Target, a copper chaperone from Clostridia: MKISIKINNLNKSTDVTTIRNILTNEEGIVACEISKAKKEVQIVYDNLTISSEDIINLIEMAGYMIES

Starting nanobody, numbered sequentially along the chain: QVQLQESGGGLVQAGGSLRLSCAASGRTSGIFYRGWYRQAPGKEREFVATIFINGVTNYADSVKGRFTISRDNAKNTVYLQMNSLKPEDTAVYYCAAGVRFRSGSSGRIVYTGYWGQGTQVTVSS

Folding the sequences together gives this model.
């Protein structure tokens, strides 16, 4: 499964590193691509292991604001 | 079940410091995330700081450089050291914990969040 998430406060290189570290430490996340320029995270995940809602919650737990 | 208890709130003058504590009890082995949020009157709850089990931290821009999150794993406690306090830091501060476990029925990873009751921080000018 693949999801694309827009993040309003994805502004700094440290935000890219933080989001990557959080996602890559979770089971079921296969790959992520993070674009500071687009304020976007593209995530490939195993939806039998982790849901898209859980991925969104992880990013929000880290202090990031997701566009609806 | 996880129970979270905040302490260390109070009244302090601008420029002062406080240290908040959040002790976790209950089924704490699944905790992968600890964080601090705050809510001022008439505002939505906002993110302050987080620490993940792997040591990754993050801070809201408004507190970066002034606040520090840390943990004592032996006590199941996280701390928020708040320095150079400003009147706009006045809020109820909530600690949060994220718990994850694998569901036996579905094989999914289940994420559950817990909140403390809050502790008031008031910064006078």
């Amino acid at each position: 499964m693949k999801i694309s998430i827009k993040i309003n406060n994805l502004n700094k290189s440290t935000d890219v590193t933080t989001i990557r570290n959080i996602l890559t430490n979770e089971e079921g996340i296969v790959a992520c691509e993070i674009s500071k320029a687009k304020k976007e995270v593209q995530i490939v995940y195993d939806n039998l292991t982790i849901s898209s809602e859980d991925i969104i919650n992880l990013i929000e737990m880290a202090g990031y604001m997701i566009e609806s | 079940q996880v129970q979270l208890q905040e302490s260390g709130g109070g009244l302090v003058q601008a420029g002062g410091s406080l240290r908040l504590s959040c002790a976790a009890s209950g089924r704490t082995s699944g905790i992968f995330y600890r964080g601090w949020y705050r809510q001022a009157p008439g505002k939505e709850r906002e993110f302050v700081a987080t620490i993940f089990i792997n040591g990754v931290t993050n801070y809201a821009d408004s507190v970066k450089g002034r606040f520090t999150i840390s943990r004592d794993n032996a006590k199941n406690t996280v701390y928020l050291q708040m320095n150079s306090l400003k009147p706009e830091d006045t809020a109820v501060y909530y600690c949060a914990a994220g718990v994850r476990f694998r569901s036996g029925s579905s094989g999914r990873i289940v994420y559950t969040g817990y909140w403390g009751q809050g502790t008031q921080v008031t910064v006078s000018s």

All structures and binding outcomes here are predicted by computation rather than measured.

## Round 1: position 98

The starting nanobody, which serves as the reference until a variant outranks it, receives leucine in place of Gly98. This CDR3 glycine has no steady contact with the target. Predicted binding deteriorates versus the reference. No reliable bound arrangement emerges, so the cause is uncertain, but leucine may fit poorly among its present neighbours.

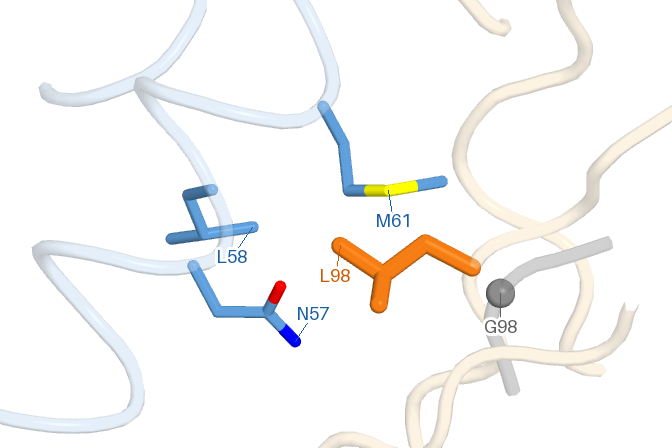
Leucine (orange) in place of Gly98 (gray), with target Asn57, Leu58 and Met61 (blue). In every panel, a dashed line is a polar contact in that particular model; the text counts only contacts that most of the models share.

## Round 2: position 32

The mutation is methionine in place of Phe32, a CDR1 residue resting against target Leu58 and Met61. Under this change, modelled affinity goes down. The model cannot place the variant with confidence, which suggests that hydrophobic character alone does not satisfy this position.

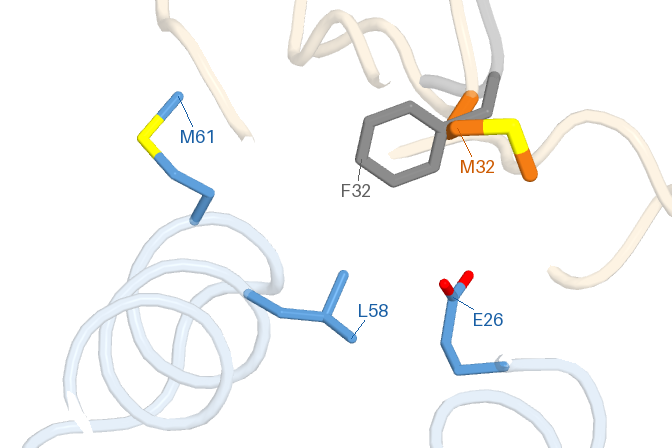
Methionine in place of Phe32, with target Glu26, Leu58 and Met61.

## Round 3: position 108

CDR3 receives aspartate in place of Arg108, which hydrogen-bonds to the target backbone at Asn47 and lies along Leu48 and Thr49. Carrying aspartate, the nanobody is predicted to bind far more weakly than the reference. Its placement is unresolved. A short, acidic side chain probably cannot reproduce arginine's reach or donate its hydrogen bond.

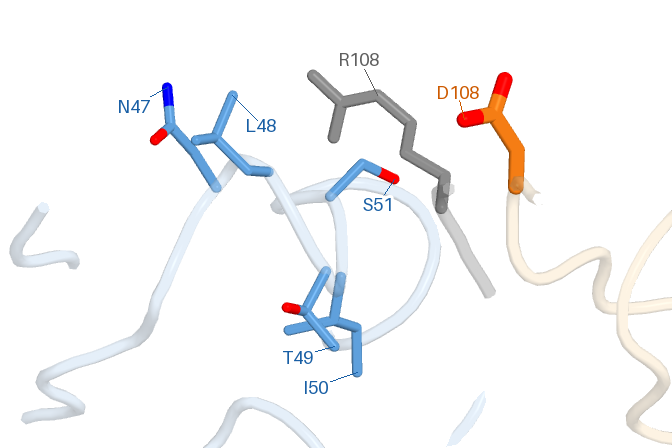
Aspartate in place of Arg108, with target Asn47 through Ser51.

## Round 4: position 109

This round tests proline in place of Ile109, a CDR3 residue whose backbone hydrogen-bonds to that of target Thr49. The computed call is worse, and no dependable complex results. Proline lacks an amide hydrogen and restricts the chain, either of which could disrupt the backbone pairing.

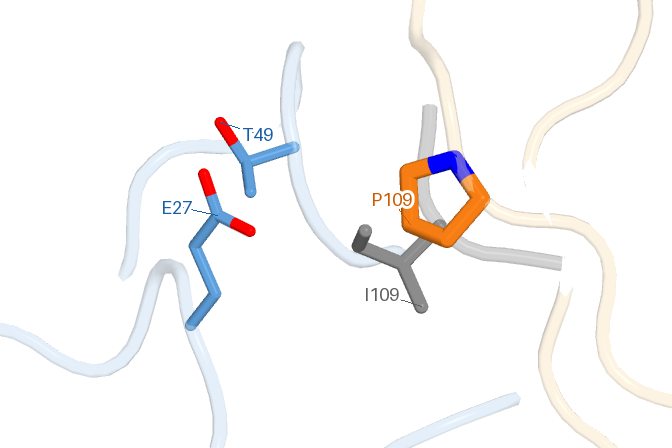
Proline in place of Ile109, with target Glu27 and Thr49.

## Round 5: position 111

The binder takes asparagine in place of Tyr111. This CDR3 tyrosine hydrogen-bonds to target Glu26 and presses against Glu26, Ile50, Asp54 and Leu58. Predicted binding deteriorates, and the bound geometry is uncertain. Asparagine is probably too small to span the same surface.

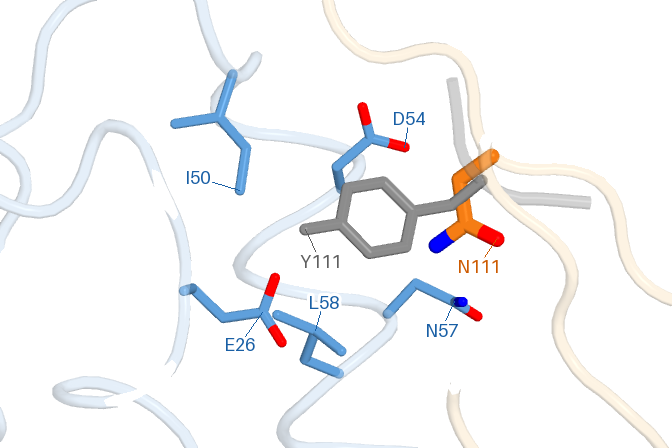
Asparagine in place of Tyr111, with target Glu26, Ile50, Asp54 and Leu58.

## Round 6: position 58

CDR2 receives leucine in place of Asn58, which touches target Thr18 and hydrogen-bonds to target Tyr64 and the Ala62 backbone. Under this mutation, modelled affinity goes down sharply, with no trustworthy pose. Leucine is similar in size but nonpolar, so the loss of those hydrogen bonds is the likely cause.

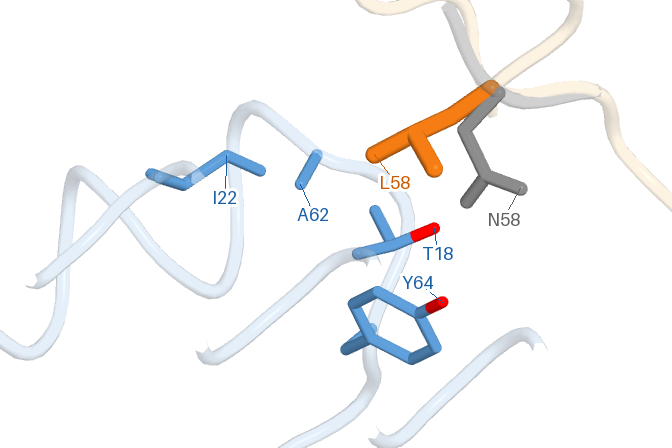
Leucine in place of Asn58, overlaid on the earlier design's pose, with target Thr18, Ile22, Ala62 and Tyr64.

## Round 7: position 33

The mutation is isoleucine in place of Tyr33, a CDR1 residue that leans on target Met61 and hydrogen-bonds to its backbone. Carrying isoleucine, the design is expected to be a far weaker binder than the reference. The model settles on no clear complex. Isoleucine's branching close to the backbone may be awkward here.

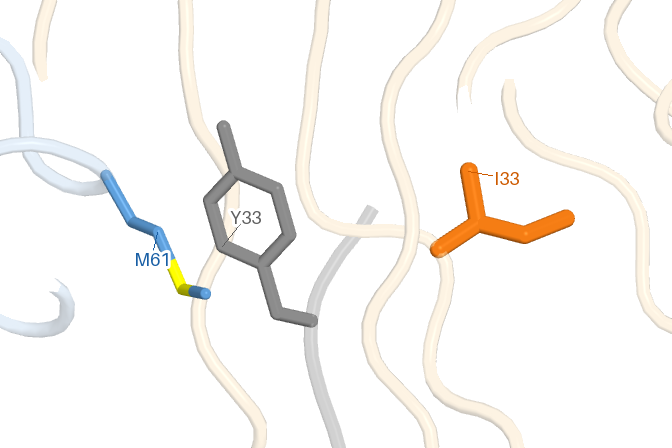
Isoleucine in place of Tyr33, overlaid on the earlier design's pose, with target Met61.

## Round 8: position 58

This variant has valine in place of Asn58, the binder's hydrogen-bonding partner for target Ala62 and Tyr64. The computed call is worse. Valine only grazes target Thr18, Ala62 and Tyr64, consistent with a site that needs a polar group to engage it.

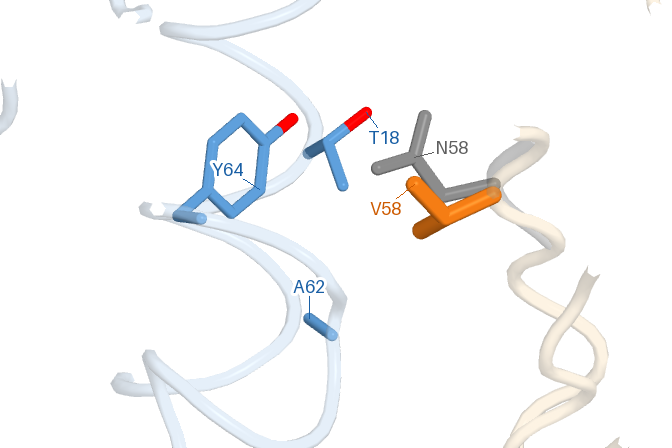
Valine in place of Asn58, with target Thr18, Ala62 and Tyr64.

## Round 9: position 52

CDR2 receives tyrosine in place of Phe52, whose ring sits against target Ile22 and Ala62. Predicted binding deteriorates versus the reference. Tyrosine keeps the Ile22 contact but loses Ala62, perhaps because its hydroxyl shifts the ring on this nonpolar patch.

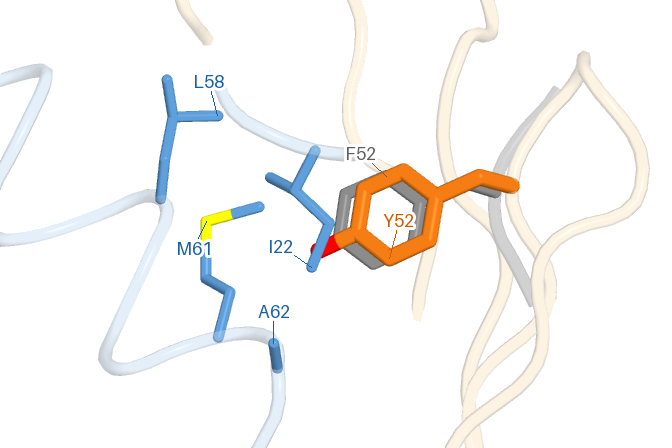
Tyrosine in place of Phe52, with target Ile22, Leu58, Met61 and Ala62.

## Round 10: position 32

The reference, still the starting sequence, takes asparagine in place of Phe32, which contacts target Leu58 and Met61. Under this mutation, modelled affinity goes up, and the variant becomes the reference.

Asn32 only brushes target Leu58. However, binder Tyr33 now rests on that leucine, and binder Tyr37 and Trp115 close against target Met61, while Tyr111 loses target Ile50. The smaller residue may let its neighbours settle onto the target helix.

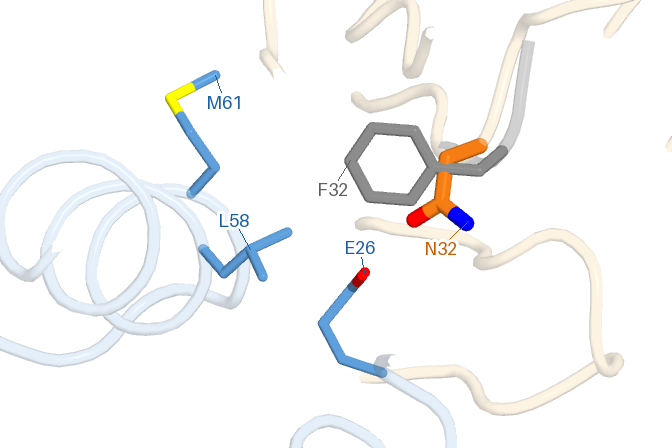
Asparagine in place of Phe32, with target Glu26, Leu58 and Met61.

## Round 11: position 33

This round tests alanine in place of Tyr33, which now hydrogen-bonds to target Asn57 and covers Leu58 and Met61. Carrying alanine, the nanobody is predicted to be a stronger binder, and Ala33 joins Asn32 in the reference.

Alanine itself scarcely reaches target Met61, but binder Phe52 gains contact with that residue and binder Thr50 hydrogen-bonds to its backbone. Binder Tyr37 and Trp115 leave Met61, with Tyr37 moving its hydrogen bond to the backbone of target Glu60. Removing bulk plausibly lets the helix sit closer to CDR2. Isoleucine may not have allowed this, although it was tested beside Phe32.

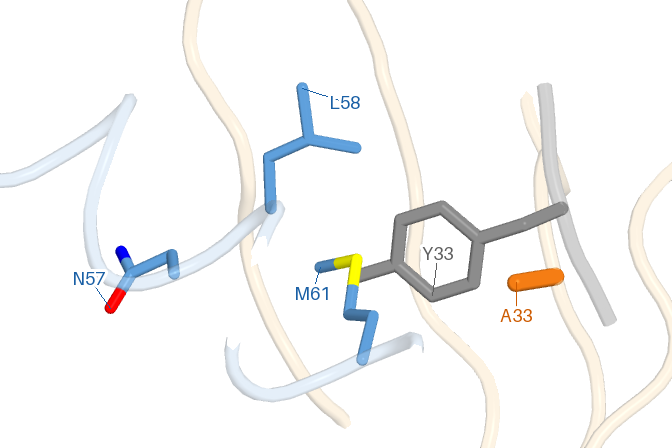
Alanine in place of Tyr33, with target Asn57, Leu58 and Met61.

## Round 12: position 108

The binder takes asparagine in place of Arg108, which still engages the target's Asn47 backbone, Leu48 and Thr49. The computed call is worse. Only the Thr49 contact remains, suggesting that asparagine is too short to follow this target loop.

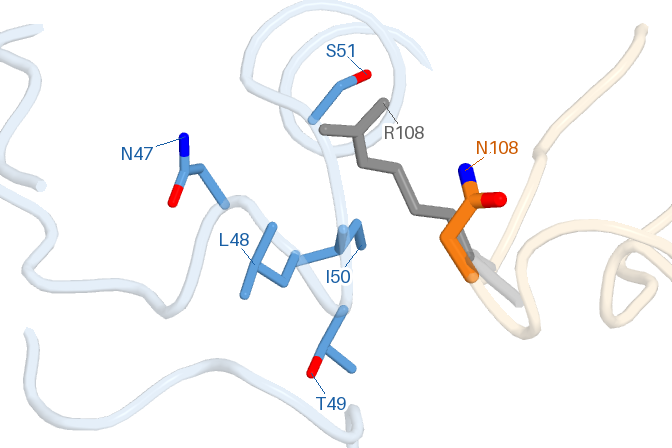
Asparagine in place of Arg108, with target Asn47 through Ser51.

## Round 13: positions 50, 52 and 108

This variant combines valine in place of Thr50, isoleucine in place of Phe52 and phenylalanine in place of Arg108. Thr50 hydrogen-bonds to the target's Met61 backbone and touches Ala62. Phe52 covers target Ile22, Leu58, Met61 and Ala62, and Arg108 runs along target Asn47 to Thr49.

Predicted binding deteriorates greatly, and no reliable pose is found. The mutations remove hydrogen-bond donors and a well-packed ring, but their individual effects cannot be separated.

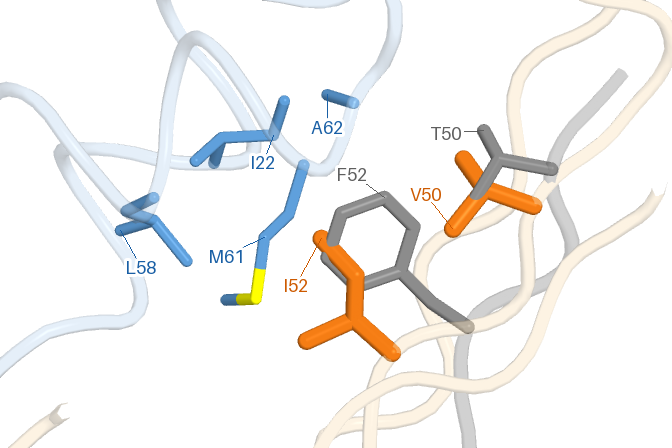
Isoleucine in place of Phe52 and valine in place of Thr50, with target Ile22, Leu58, Met61 and Ala62.

## Round 14: position 58

The mutation is aspartate in place of Asn58, which retains its hydrogen bonds to target Tyr64 and the Ala62 backbone. Under this change, modelled affinity goes down steeply, and the complex is poorly defined. Aspartate has nearly the same shape but adds a charge and cannot donate to a backbone carbonyl. Together with leucine and valine, it points to a need for the neutral amide.

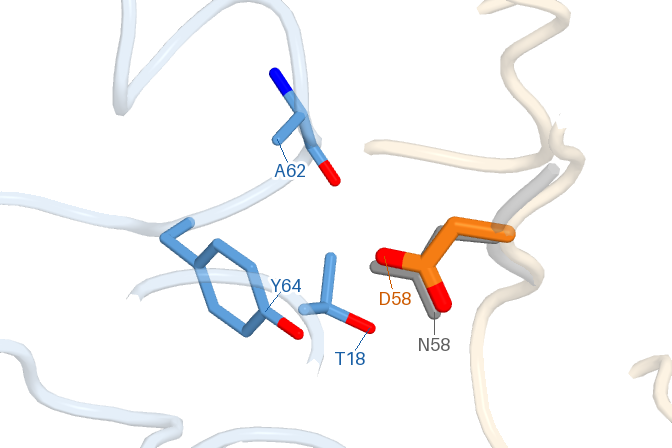
Aspartate in place of Asn58, overlaid on the earlier design's pose, with target Thr18, Ala62 and Tyr64.

## Round 15: position 98

CDR3 receives valine in place of Gly98, now in marginal contact with target Met61. Carrying valine, the design is expected to bind more weakly than the reference. Binder Val98 and Ala33 both rest on Met61, while binder Tyr111 loses it, and binder Asn54 gains a hydrogen bond to the target's Asn21 backbone. These contacts do not readily explain the decline.

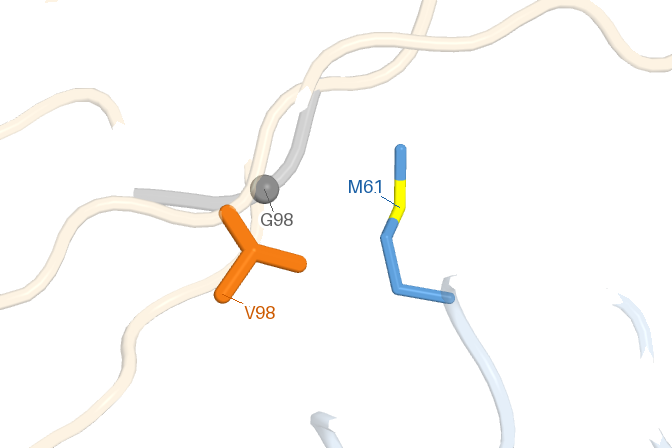
Valine in place of Gly98, with target Met61.

## Round 16: positions 98, 106 and 108

CDR3 takes leucine in place of Gly98, threonine in place of Ser106 and lysine in place of Arg108. Gly98 skims target Met61, Ser106 skims target Leu48, and Arg108 holds the target loop from Asn47 to Thr49. The computed call is better, and all three mutations enter the reference.

Leu98 nestles against target Asn57, Leu58 and Met61, Lys108 preserves arginine's contacts, and Thr106 makes no lasting contact. Binder Ala33 gains target Met61 as Tyr111 loses it, and binder Val56 gains target Ile22. Leucine's packing is a plausible contributor, though no variant isolates it in this background. The contrast with round 1 may reflect room opened by Asn32 and Ala33.

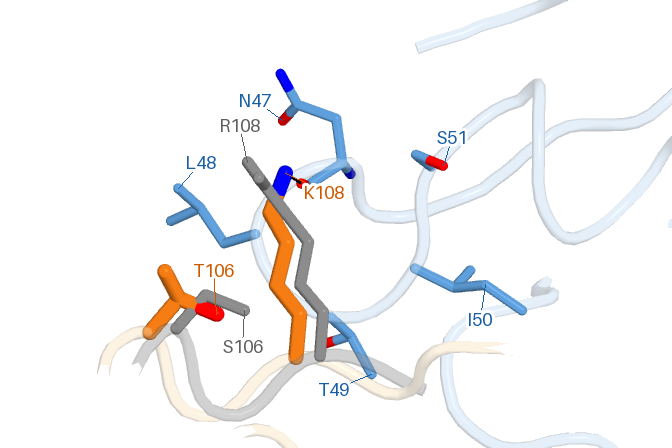
Lysine in place of Arg108 and threonine in place of Ser106, with target Asn47 through Ser51.

## The highest-ranked design

The best design overall is that of round 16: QVQLQESGGGLVQAGGSLRLSCAASGRTSGINARGWYRQAPGKEREFVATIFINGVTNYADSVKGRFTISRDNAKNTVYLQMNSLKPEDTAVYYCAALVRFRSGSTGKIVYTGYWGQGTQVTVSS

It differs from the start by Asn32, Ala33, Leu98, Thr106 and Lys108. Its predicted binding is far better, and its interface is modelled with confidence.

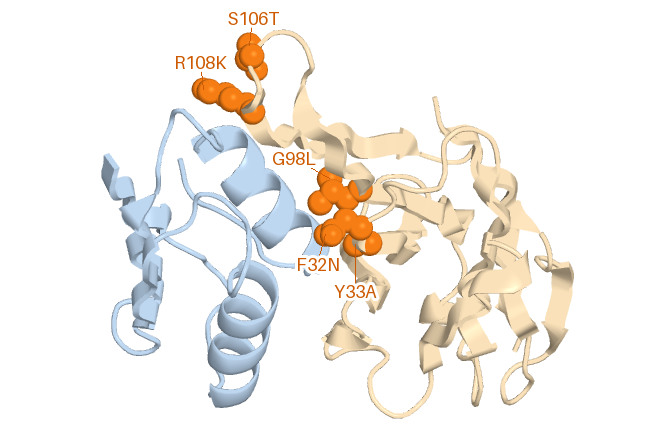
The final complex, with the target in pale blue, the binder in pale orange and side chains that differ from the start as orange spheres.

## What the predictions favor

At the centre, the predictions favor nonpolar packing around target Ile22, Leu58, Met61 and Ala62, supplied by binder Phe47, Phe52, Val56 and Leu98. Small residues at binder positions 32 and 33, asparagine and alanine, outrank the original aromatics, whereas methionine at 32 and isoleucine at 33 fall below them. Position 98 appears to depend on context: leucine features in an improvement only alongside other mutations, and valine is disfavored even beside the smaller CDR1 residues.

Hydrogen bonds to the target backbone surround this core. Binder Tyr37 bonds to Glu60, Thr50 to Met61, Asn54 to Asn21, and Asn58 to Ala62. Asn58 also bonds to target Tyr64, and every replacement tried, nonpolar or acidic, lowers predicted binding.

In CDR3, the predictions favor a long, basic side chain at 108 for the target's Asn47 loop, a backbone at 109 free to pair with target Thr49, and tyrosine at 111 spanning target Glu26, Asp54 and Leu58. Salt bridges from binder Arg100, Arg102 and Asp61 to target Glu26, Glu27 and Lys12, respectively, appear in both the starting and final designs but are untested. Other changes to avoid are a hydroxyl on the ring at binder position 52, short side chains at 108 or 111, and proline at 109.